# An antibody Fv against a DUF2249 domain-containing protein

The target was a DUF2249 domain-containing protein from Actinomycetes.

Target sequence: MSEPVEILRSAPADAVGTAPSGGSCGCGEHADEIPVLDVRGIPHAVRHGAVFGAFDQVRPGASLVIIAPHAPMPLLAQLSKRAPIETEFLTEGPLEWRVLITRLAA

Starting Fv, with heavy and light chains each numbered sequentially: VH: EVQLVQSGAEVKKPGASVKVSCKASGNTSKHANMHWVRQAPGQGLEWIGYINLGDGEATYRRKFQGRVTMTADTSTSTVYMELSSLRSEDTAVYYCARLTLTPTMKIKSYWGQGTLVTVSS VL: DVQVTQSPSSLSASVGDRVTITCRSSQSIDDSDGTSQLSWYLHKPGKAPQLLIYEASSRASGVPDRFSGSGSGTDFTLTISSLQPEDFATYYCQQLYTDPRTFGQGTKVEIK

Predicted complex (target, then binder):
Amino acid sequence: MSEPVEILRSAPADAVGTAPSGGSCGCGEHADEIPVLDVRGIPHAVRHGAVFGAFDQVRPGASLVIIAPHAPMPLLAQLSKRAPIETEFLTEGPLEWRVLITRLAA
Amino acid sequence: EVQLVQSGAEVKKPGASVKVSCKASGNTSKHANMHWVRQAPGQGLEWIGYINLGDGEATYRRKFQGRVTMTADTSTSTVYMELSSLRSEDTAVYYCARLTLTPTMKIKSYWGQGTLVTVSS
Amino acid sequence: DVQVTQSPSSLSASVGDRVTITCRSSQSIDDSDGTSQLSWYLHKPGKAPQLLIYEASSRASGVPDRFSGSGSGTDFTLTISSLQPEDFATYYCQQLYTDPRTFGQGTKVEIK
Repeated sequence: MSEPVEILRSAPADAVGTAPSGGSCGCGEHADEIPVLDVRGIPHAVRHGAVFGAFDQVRPGASLVIIAPHAPMPLLAQLSKRAPIETEFLTEGPLEWRVLITRLAA
Repeated sequence: EVQLVQSGAEVKKPGASVKVSCKASGNTSKHANMHWVRQAPGQGLEWIGYINLGDGEATYRRKFQGRVTMTADTSTSTVYMELSSLRSEDTAVYYCARLTLTPTMKIKSYWGQGTLVTVSS
Repeated sequence: DVQVTQSPSSLSASVGDRVTITCRSSQSIDDSDGTSQLSWYLHKPGKAPQLLIYEASSRASGVPDRFSGSGSGTDFTLTISSLQPEDFATYYCQQLYTDPRTFGQGTKVEIK
């Protein structure tokens, strides 16, 4: 079982504790946000496996953001061997290296 | 390839302001930060700060806080750095720069050609 | 602020020489994973700076393998194994472990 994309991430303050009102169709609303996985708190020994599990849930055309303590170049190389991807820096440190990973159609 | 093209050299008097532009073209990152670095004559490189091209948020080195303003125009892929209350020690070549990830998962930097700003009486 | 200091400030060398430049930071610049947040740049007059090394030892895209970096913690080294005519330039280390990111004062490598 792969880990959730961001198990400790809380929703924005105005979304906490709020359920959608009855009568709304919620069926399309799940696709709006790019999942964010902060790996800085994941022990190094299991970090790559956690990221692989999250990445495997990313469908072609969808994206994942990783937050790491440094540029995660070995990890990105491994991901590129699993599927075609594009990557870009969203933040270049110092404490947060944010990388946008887009899974391309194969 | 990314290409960064900066505005031309400027000559200014003390107390004036200067605004340097940096336009990105080619295969560019849409959300990256643009860093500004300067080099005064006979001196080393000095980091000034950066601006995020996507949301326009900027971070400045403390010594420039209050004198520097960075802005972004995402429709033209152009960032600007304005330095006010110029002094002779602000004479320098000003560079914009960004980091990218290559398809082979290596880091590469791209730099503008530099803009000489001369502050003299 | 974290300061980085290079040694030597300048050196004279001939084509084919092995060149070694050192960089020392005022505190450890290793992150929580033990990765050193140190870059090396090359800068020629009239040209933009060029990234050579990131994370102390990783070569940037397109950089020849005569350039290598090593070190961790506070002590770092850039080595040019066989100096070429195009390598006469000023070299800078940069820490990016904490803001403000800071550069060393530079090491000018000149023709002997």

All structures and outcomes described here were computed from models of the binding interface, and none was measured.

## Heavy CDR3 and the helix at target Met73

The first variant changed heavy isoleucine 107 to leucine. The isoleucine had rested against target Met73 and Phe89. With this change, the predicted association with the target deteriorated sharply. The Fv could no longer be placed with confidence, so no new contacts could be assigned. Since the two residues are equal in size, the site probably depended on where the side chain branched.

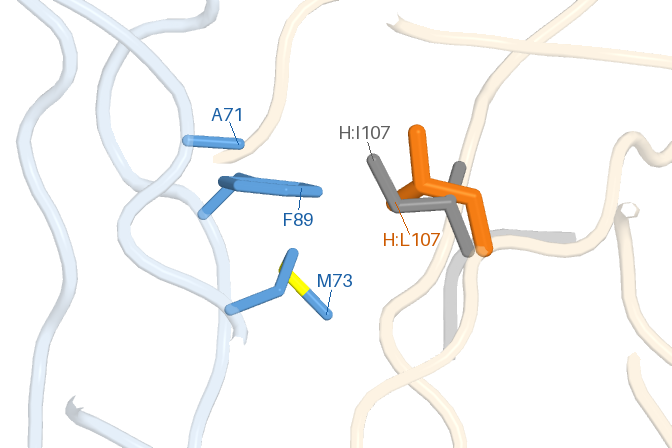
Heavy isoleucine 107 (gray) to leucine (orange), laid onto the earlier pose, with target Ala71, Met73 and Phe89 in blue. Throughout, dashed lines are the polar contacts of just the one model drawn; some don't hold up in repeat predictions, and the text doesn't count them.

Heavy methionine 105, which lay across target Leu76, Ala77, Ser80, Ile85 and Thr87, was changed to histidine. Put simply, the Fv was predicted to stick much as before, and methionine stayed. Histidine kept the three helix contacts and hydrogen-bonded to target Ser80, but lost Ile85 and Thr87. The polar gain may have offset the lost packing.

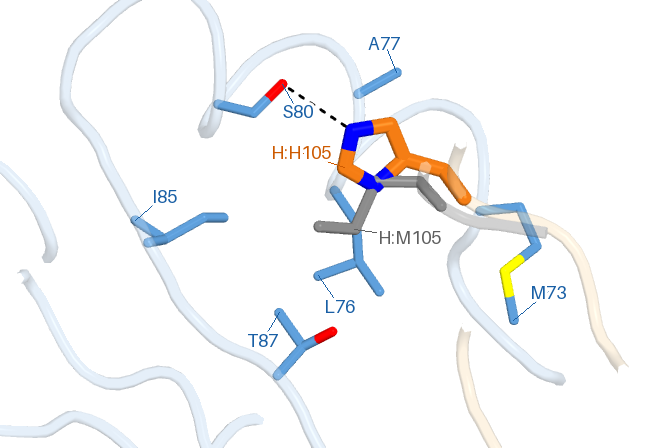
Heavy methionine 105 to histidine, with target Met73, Leu76, Ala77, Ser80, Ile85 and Thr87.

## The light chain and the target's loops

The next change was light aspartate 31 to phenylalanine. The aspartate had touched target Pro69 and His70 and hydrogen-bonded to the latter. The resulting Fv was modelled as a far looser binder than the running best. No reliable pose emerged, but a bulky ring unable to replace that hydrogen bond was plausibly a poor match for the loop.

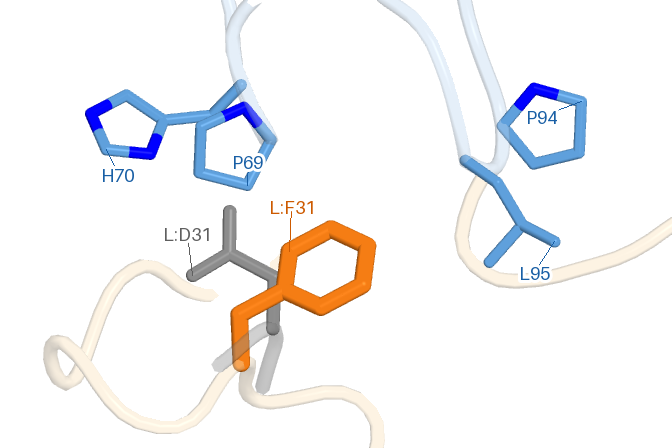
Light aspartate 31 to phenylalanine, laid onto the earlier pose, with target Pro69, His70, Pro94 and Leu95.

Light threonine 35, which both leaned on target His70 and hydrogen-bonded to it, was changed to valine. Upon this change, the complex was predicted to form more readily, and the variant became the running best. Valine kept the packing without the bond. It has nearly the shape of threonine, with a methyl in place of the hydroxyl, so the bond may not have repaid the cost of stripping water from that polar group.

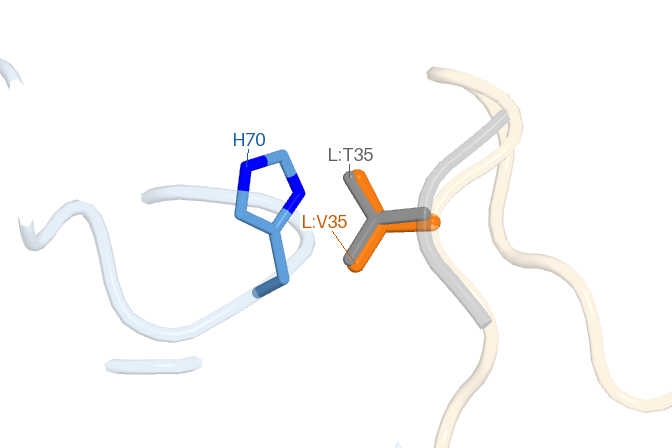
Light threonine 35 to valine, with target His70.

Light arginine 101, a hydrogen-bond partner for the backbone of target Glu92 and Gly93, was changed to tyrosine. In predicted binding, the variant was severely impaired. Its position on the target was uncertain. Arginine can offer several hydrogen-bond donors to backbone carbonyls, an arrangement that one hydroxyl on a rigid ring probably could not reproduce.

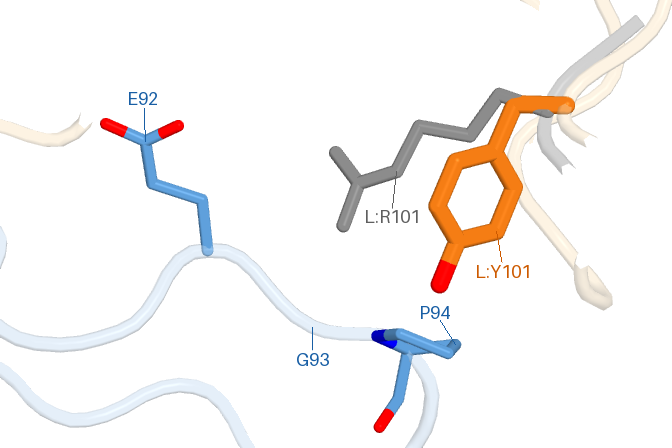
Light arginine 101 to tyrosine, laid onto the earlier pose, with target Glu92, Gly93 and Pro94.

Another variant changed light arginine 101 to lysine, with the same backbone bonds at stake. With lysine, the modelled association deteriorated greatly, and arginine was retained. Again there was no trustworthy pose. Positive charge alone was apparently insufficient, and both replacements pointed to a need for the reach and flat, branched shape of the guanidinium group.

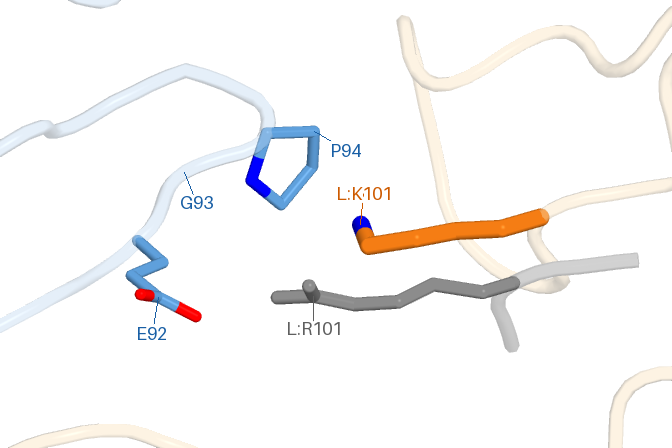
Light arginine 101 to lysine, with target Glu92, Gly93 and Pro94.

## The strand at target Phe89 and the interface margins

Heavy histidine 31, which lay against target Leu90 in the running best, was changed to isoleucine. In short, the Fv was expected to stick about as tightly as before, and the change was not kept. Isoleucine only grazed target Glu88, suggesting that the lost packing had contributed little.

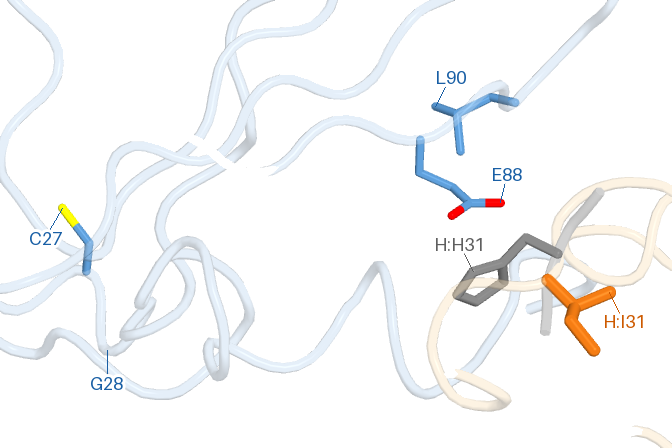
Heavy histidine 31 to isoleucine, with target Cys27, Gly28, Glu88 and Leu90.

Next came heavy lysine 106 to methionine, at a position that merely brushed target Met73. The result was computed to be about as tight a binder as the running best, which stayed in place. Methionine was just as peripheral. Heavy Asn33 gained a hydrogen bond to target Glu92 and heavy Leu99 met target Trp97, without evident benefit.

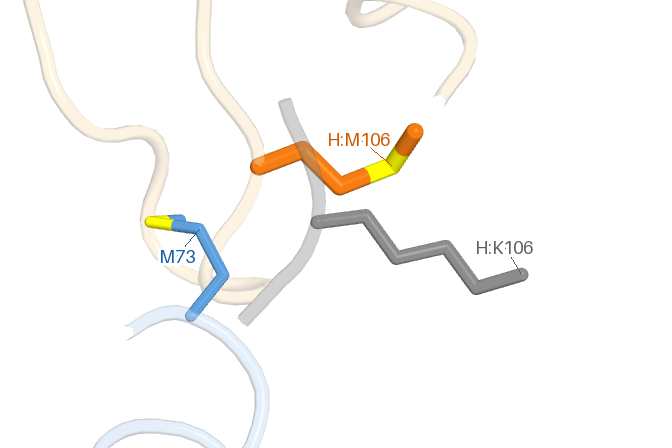
Heavy lysine 106 to methionine, with target Met73.

Heavy leucine 101 was changed to proline. The leucine had spanned target Met73 and Leu76 on the helix and Thr87, Glu88 and Phe89 on the strand. Upon this change, the modelled complex formed more readily, and proline joined light Val35 in the running best. It touched only the three strand residues, so added contact did not explain the gain. Its ring restricts the backbone and may have held the loop in a shape suited to the strand.

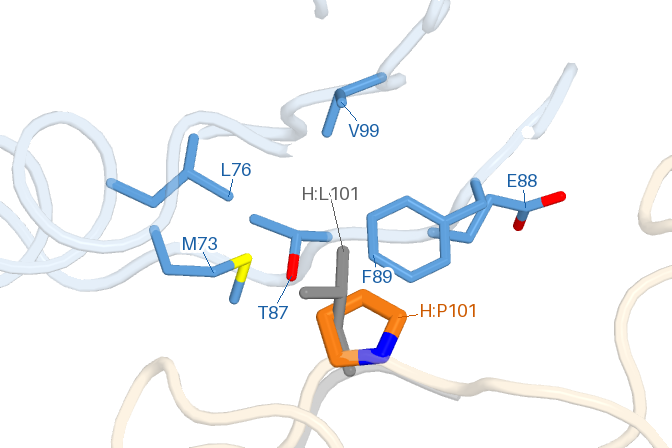
Heavy leucine 101 to proline, with target Met73, Leu76, Thr87, Glu88, Phe89 and Val99.

Light isoleucine 29, which had no lasting contact with the target, was changed to leucine. As to predicted binding, the variant was essentially unchanged, and it was set aside. Leucine made no lasting contact either, so the altered branching probably had little bearing on the interface.

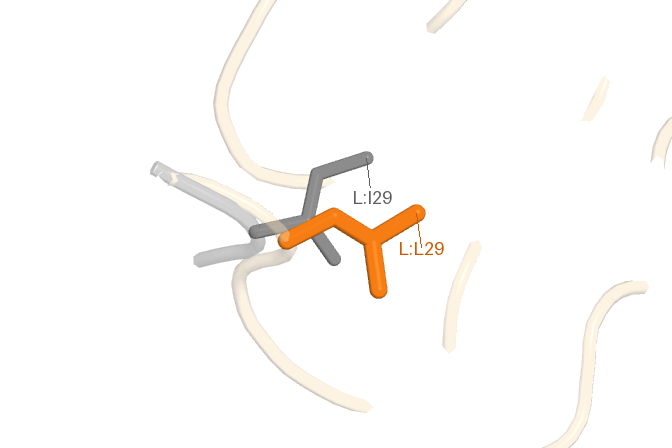
Light isoleucine 29 to leucine, with no target residue near enough to be drawn.

Heavy alanine 32, in only glancing contact with target Phe89 and Glu92, was changed to glycine. With glycine, the predicted association improved, and the change was carried forward. Its backbone hydrogen-bonded to that of target Phe89, and neighbouring heavy Asn33 gained a backbone hydrogen bond to target Glu92. Removing the methyl group likely gave the loop the room or flexibility to settle against the strand.

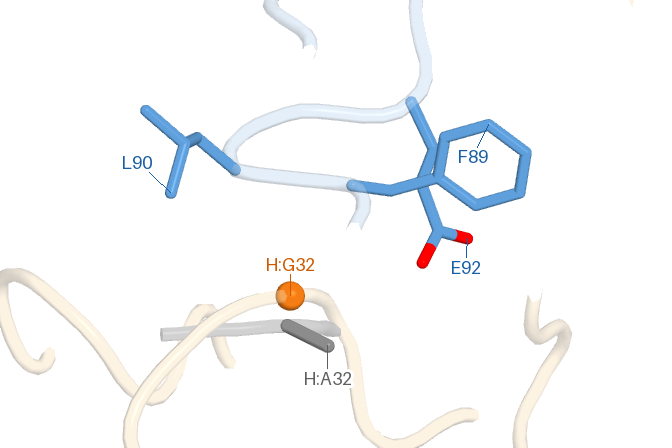
Heavy alanine 32 to glycine, with target Phe89, Leu90 and Glu92.

## Around target Glu92 and the adjoining loop

Heavy asparagine 33 was then changed to phenylalanine. Besides making its backbone bond, the asparagine had rested against target Glu92. Put simply, the Fv was predicted to stick as before, and asparagine remained. Phenylalanine kept both interactions and also reached target Thr91. However, heavy Asn52 lost a hydrogen bond to the backbone of target Leu90, and light Tyr97 parted from target Leu95, so gains and losses may have cancelled.

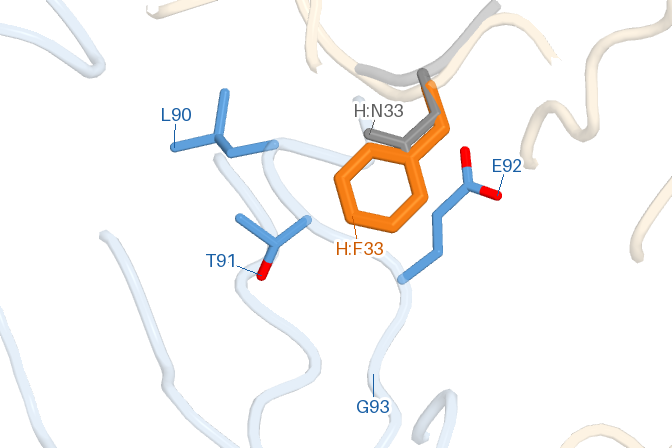
Heavy asparagine 33 to phenylalanine, with target Leu90, Thr91, Glu92 and Gly93.

The following variant changed light tyrosine 97 to valine, replacing the residue that lay against target Leu95. It was modelled as roughly as tight a binder as the running best and was not adopted. Valine only skimmed target Pro94, but light Asp33 gained contact with target Pro69 and light Leu96 with target Trp97, perhaps compensating for the missing ring.

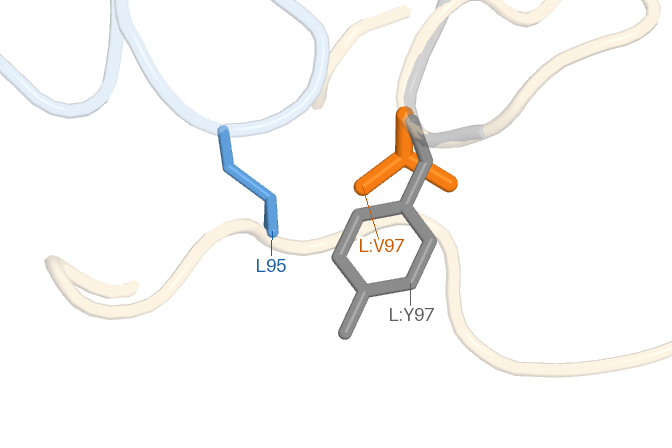
Light tyrosine 97 to valine, with target Leu95.

Heavy glycine 32, bonded backbone to backbone with target Phe89, was changed to lysine. Upon this change, the complex was predicted to form less readily, so glycine stayed. Lysine made a salt bridge with target Glu88, and heavy Leu99 gained packing, but the bond to target Phe89 disappeared. So did the hydrogen bonds from heavy His31 and Asn33 to target Glu88 and Glu92, and the contact of light Tyr97 with target Leu95. As with alanine, a side chain here seemed to obstruct backbone pairing, at a cost the salt bridge did not cover.

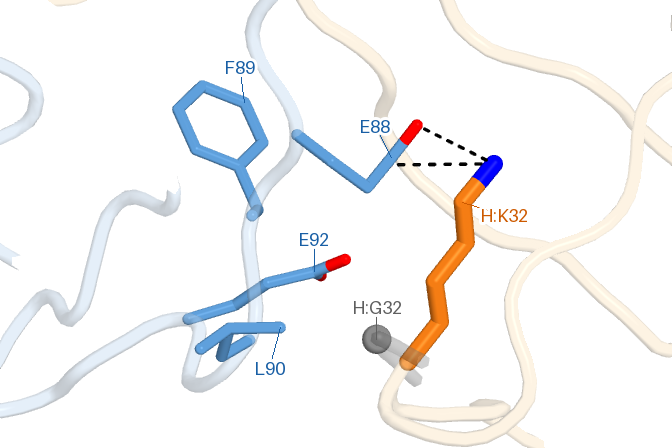
Heavy glycine 32 to lysine, with target Glu88, Phe89, Leu90 and Glu92.

Heavy histidine 35, which hydrogen-bonded to target Glu92, was changed to tyrosine. In computed binding, the variant was about level with the running best and did not replace it. Tyrosine bonded to the same glutamate and also pressed against it, suggesting that either polar ring could serve.

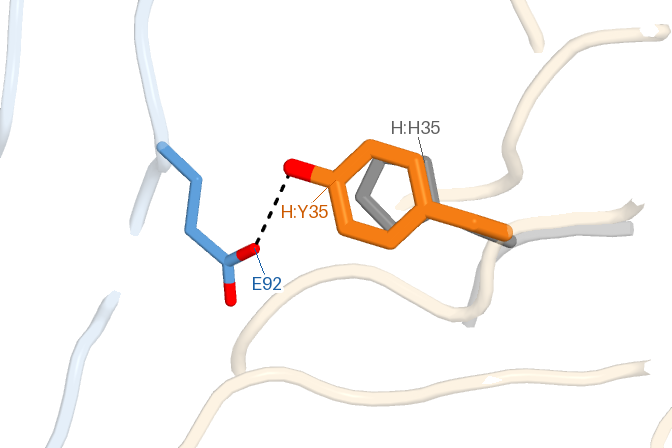
Heavy histidine 35 to tyrosine, with target Glu92.

Light threonine 98, which scarcely reached target Pro94, was changed to serine. With serine, the predicted association seemed to hold, and the running best stayed as it was. The contact remained just as faint, so the threonine's methyl group had probably done little for recognition.

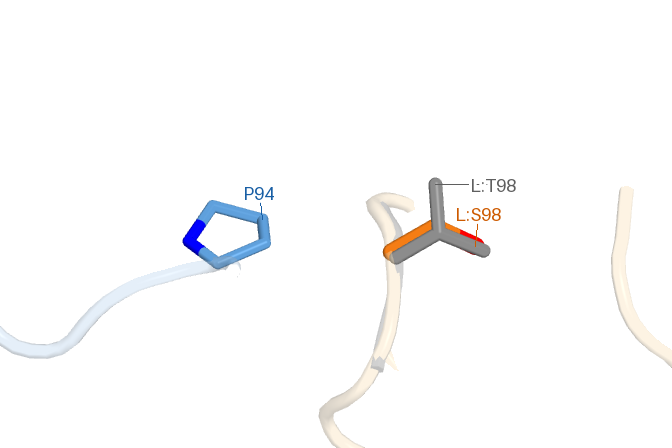
Light threonine 98 to serine, with target Pro94.

## The heavy chain at target Met73 and Gly93

Heavy isoleucine 107, still seated against target Met73 and Phe89, was changed to tyrosine. In short, the Fv was predicted to stick far less tightly, and isoleucine was kept. Tyrosine held only Met73 of that pair. Heavy Thr100 and Thr102 found new contacts, but heavy Pro101 lost target Thr87 and Glu88, and heavy His35 lost its bond to target Glu92. The large ring appeared to displace the loop, consistent with the strict shape requirement that leucine had suggested.

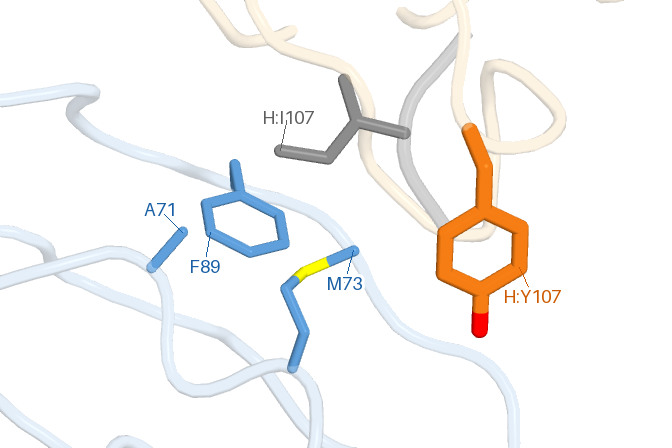
Heavy isoleucine 107 to tyrosine, with target Ala71, Met73 and Phe89.

Heavy tyrosine 50 to threonine was evaluated at a position in slight contact with target Gly93. The resulting Fv was expected to bind about as tightly as the running best and was not carried forward. Threonine made no persistent contact, while heavy Asn33 gained a bond to the backbone of target Glu92 and light Leu96 met target Trp97. The tyrosine ring thus seemed dispensable.

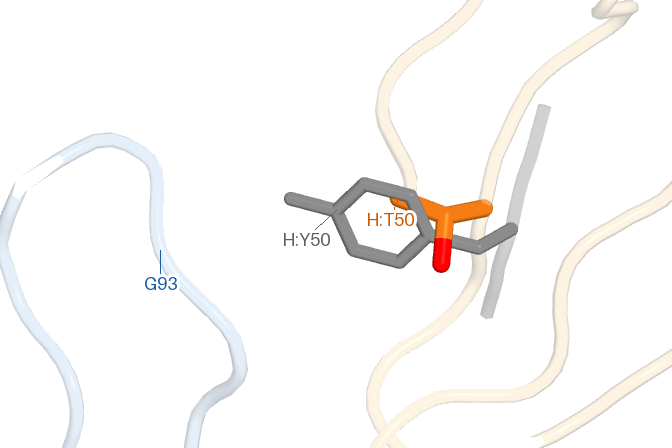
Heavy tyrosine 50 to threonine, with target Gly93.

## The interface as a whole

The best design overall combined light threonine 35 to valine, heavy leucine 101 to proline and heavy alanine 32 to glycine. It was predicted to bind far better than the starting Fv, with a confidently modelled interface.

Final sequence: VH: EVQLVQSGAEVKKPGASVKVSCKASGNTSKHGNMHWVRQAPGQGLEWIGYINLGDGEATYRRKFQGRVTMTADTSTSTVYMELSSLRSEDTAVYYCARLTPTPTMKIKSYWGQGTLVTVSS VL: DVQVTQSPSSLSASVGDRVTITCRSSQSIDDSDGVSQLSWYLHKPGKAPQLLIYEASSRASGVPDRFSGSGSGTDFTLTISSLQPEDFATYYCQQLYTDPRTFGQGTKVEIK

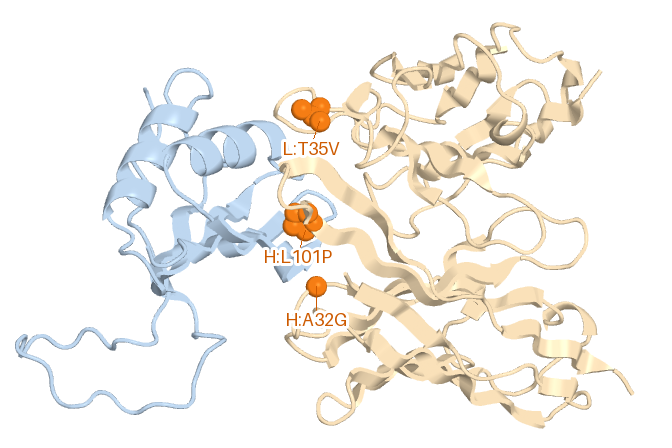
The final complex, with the target pale blue, the Fv pale orange and the side chains that differ from the start as orange spheres.

The predictions favored a binder that fitted closely along the target strand from Thr87 to Glu92, with glycine at heavy 32 for backbone pairing, proline at heavy 101 for compact packing, and either histidine or tyrosine at heavy 35 for a hydrogen bond. They favored isoleucine at heavy 107 against target Met73 and Phe89, and arginine at light 101 against the backbone of target Glu92 and Gly93. Target His70 was best served by a small polar aspartate at light 31 and a nonpolar valine at light 35.

Heavy 31, 33, 50, 105 and 106 and light 29, 97 and 98 each tolerated the one replacement tried, without predicted gain. The changes to avoid were a side chain at heavy 32, aromatic bulk at heavy 107, light 31 or light 101, and even the seemingly conservative leucine at heavy 107 or lysine at light 101.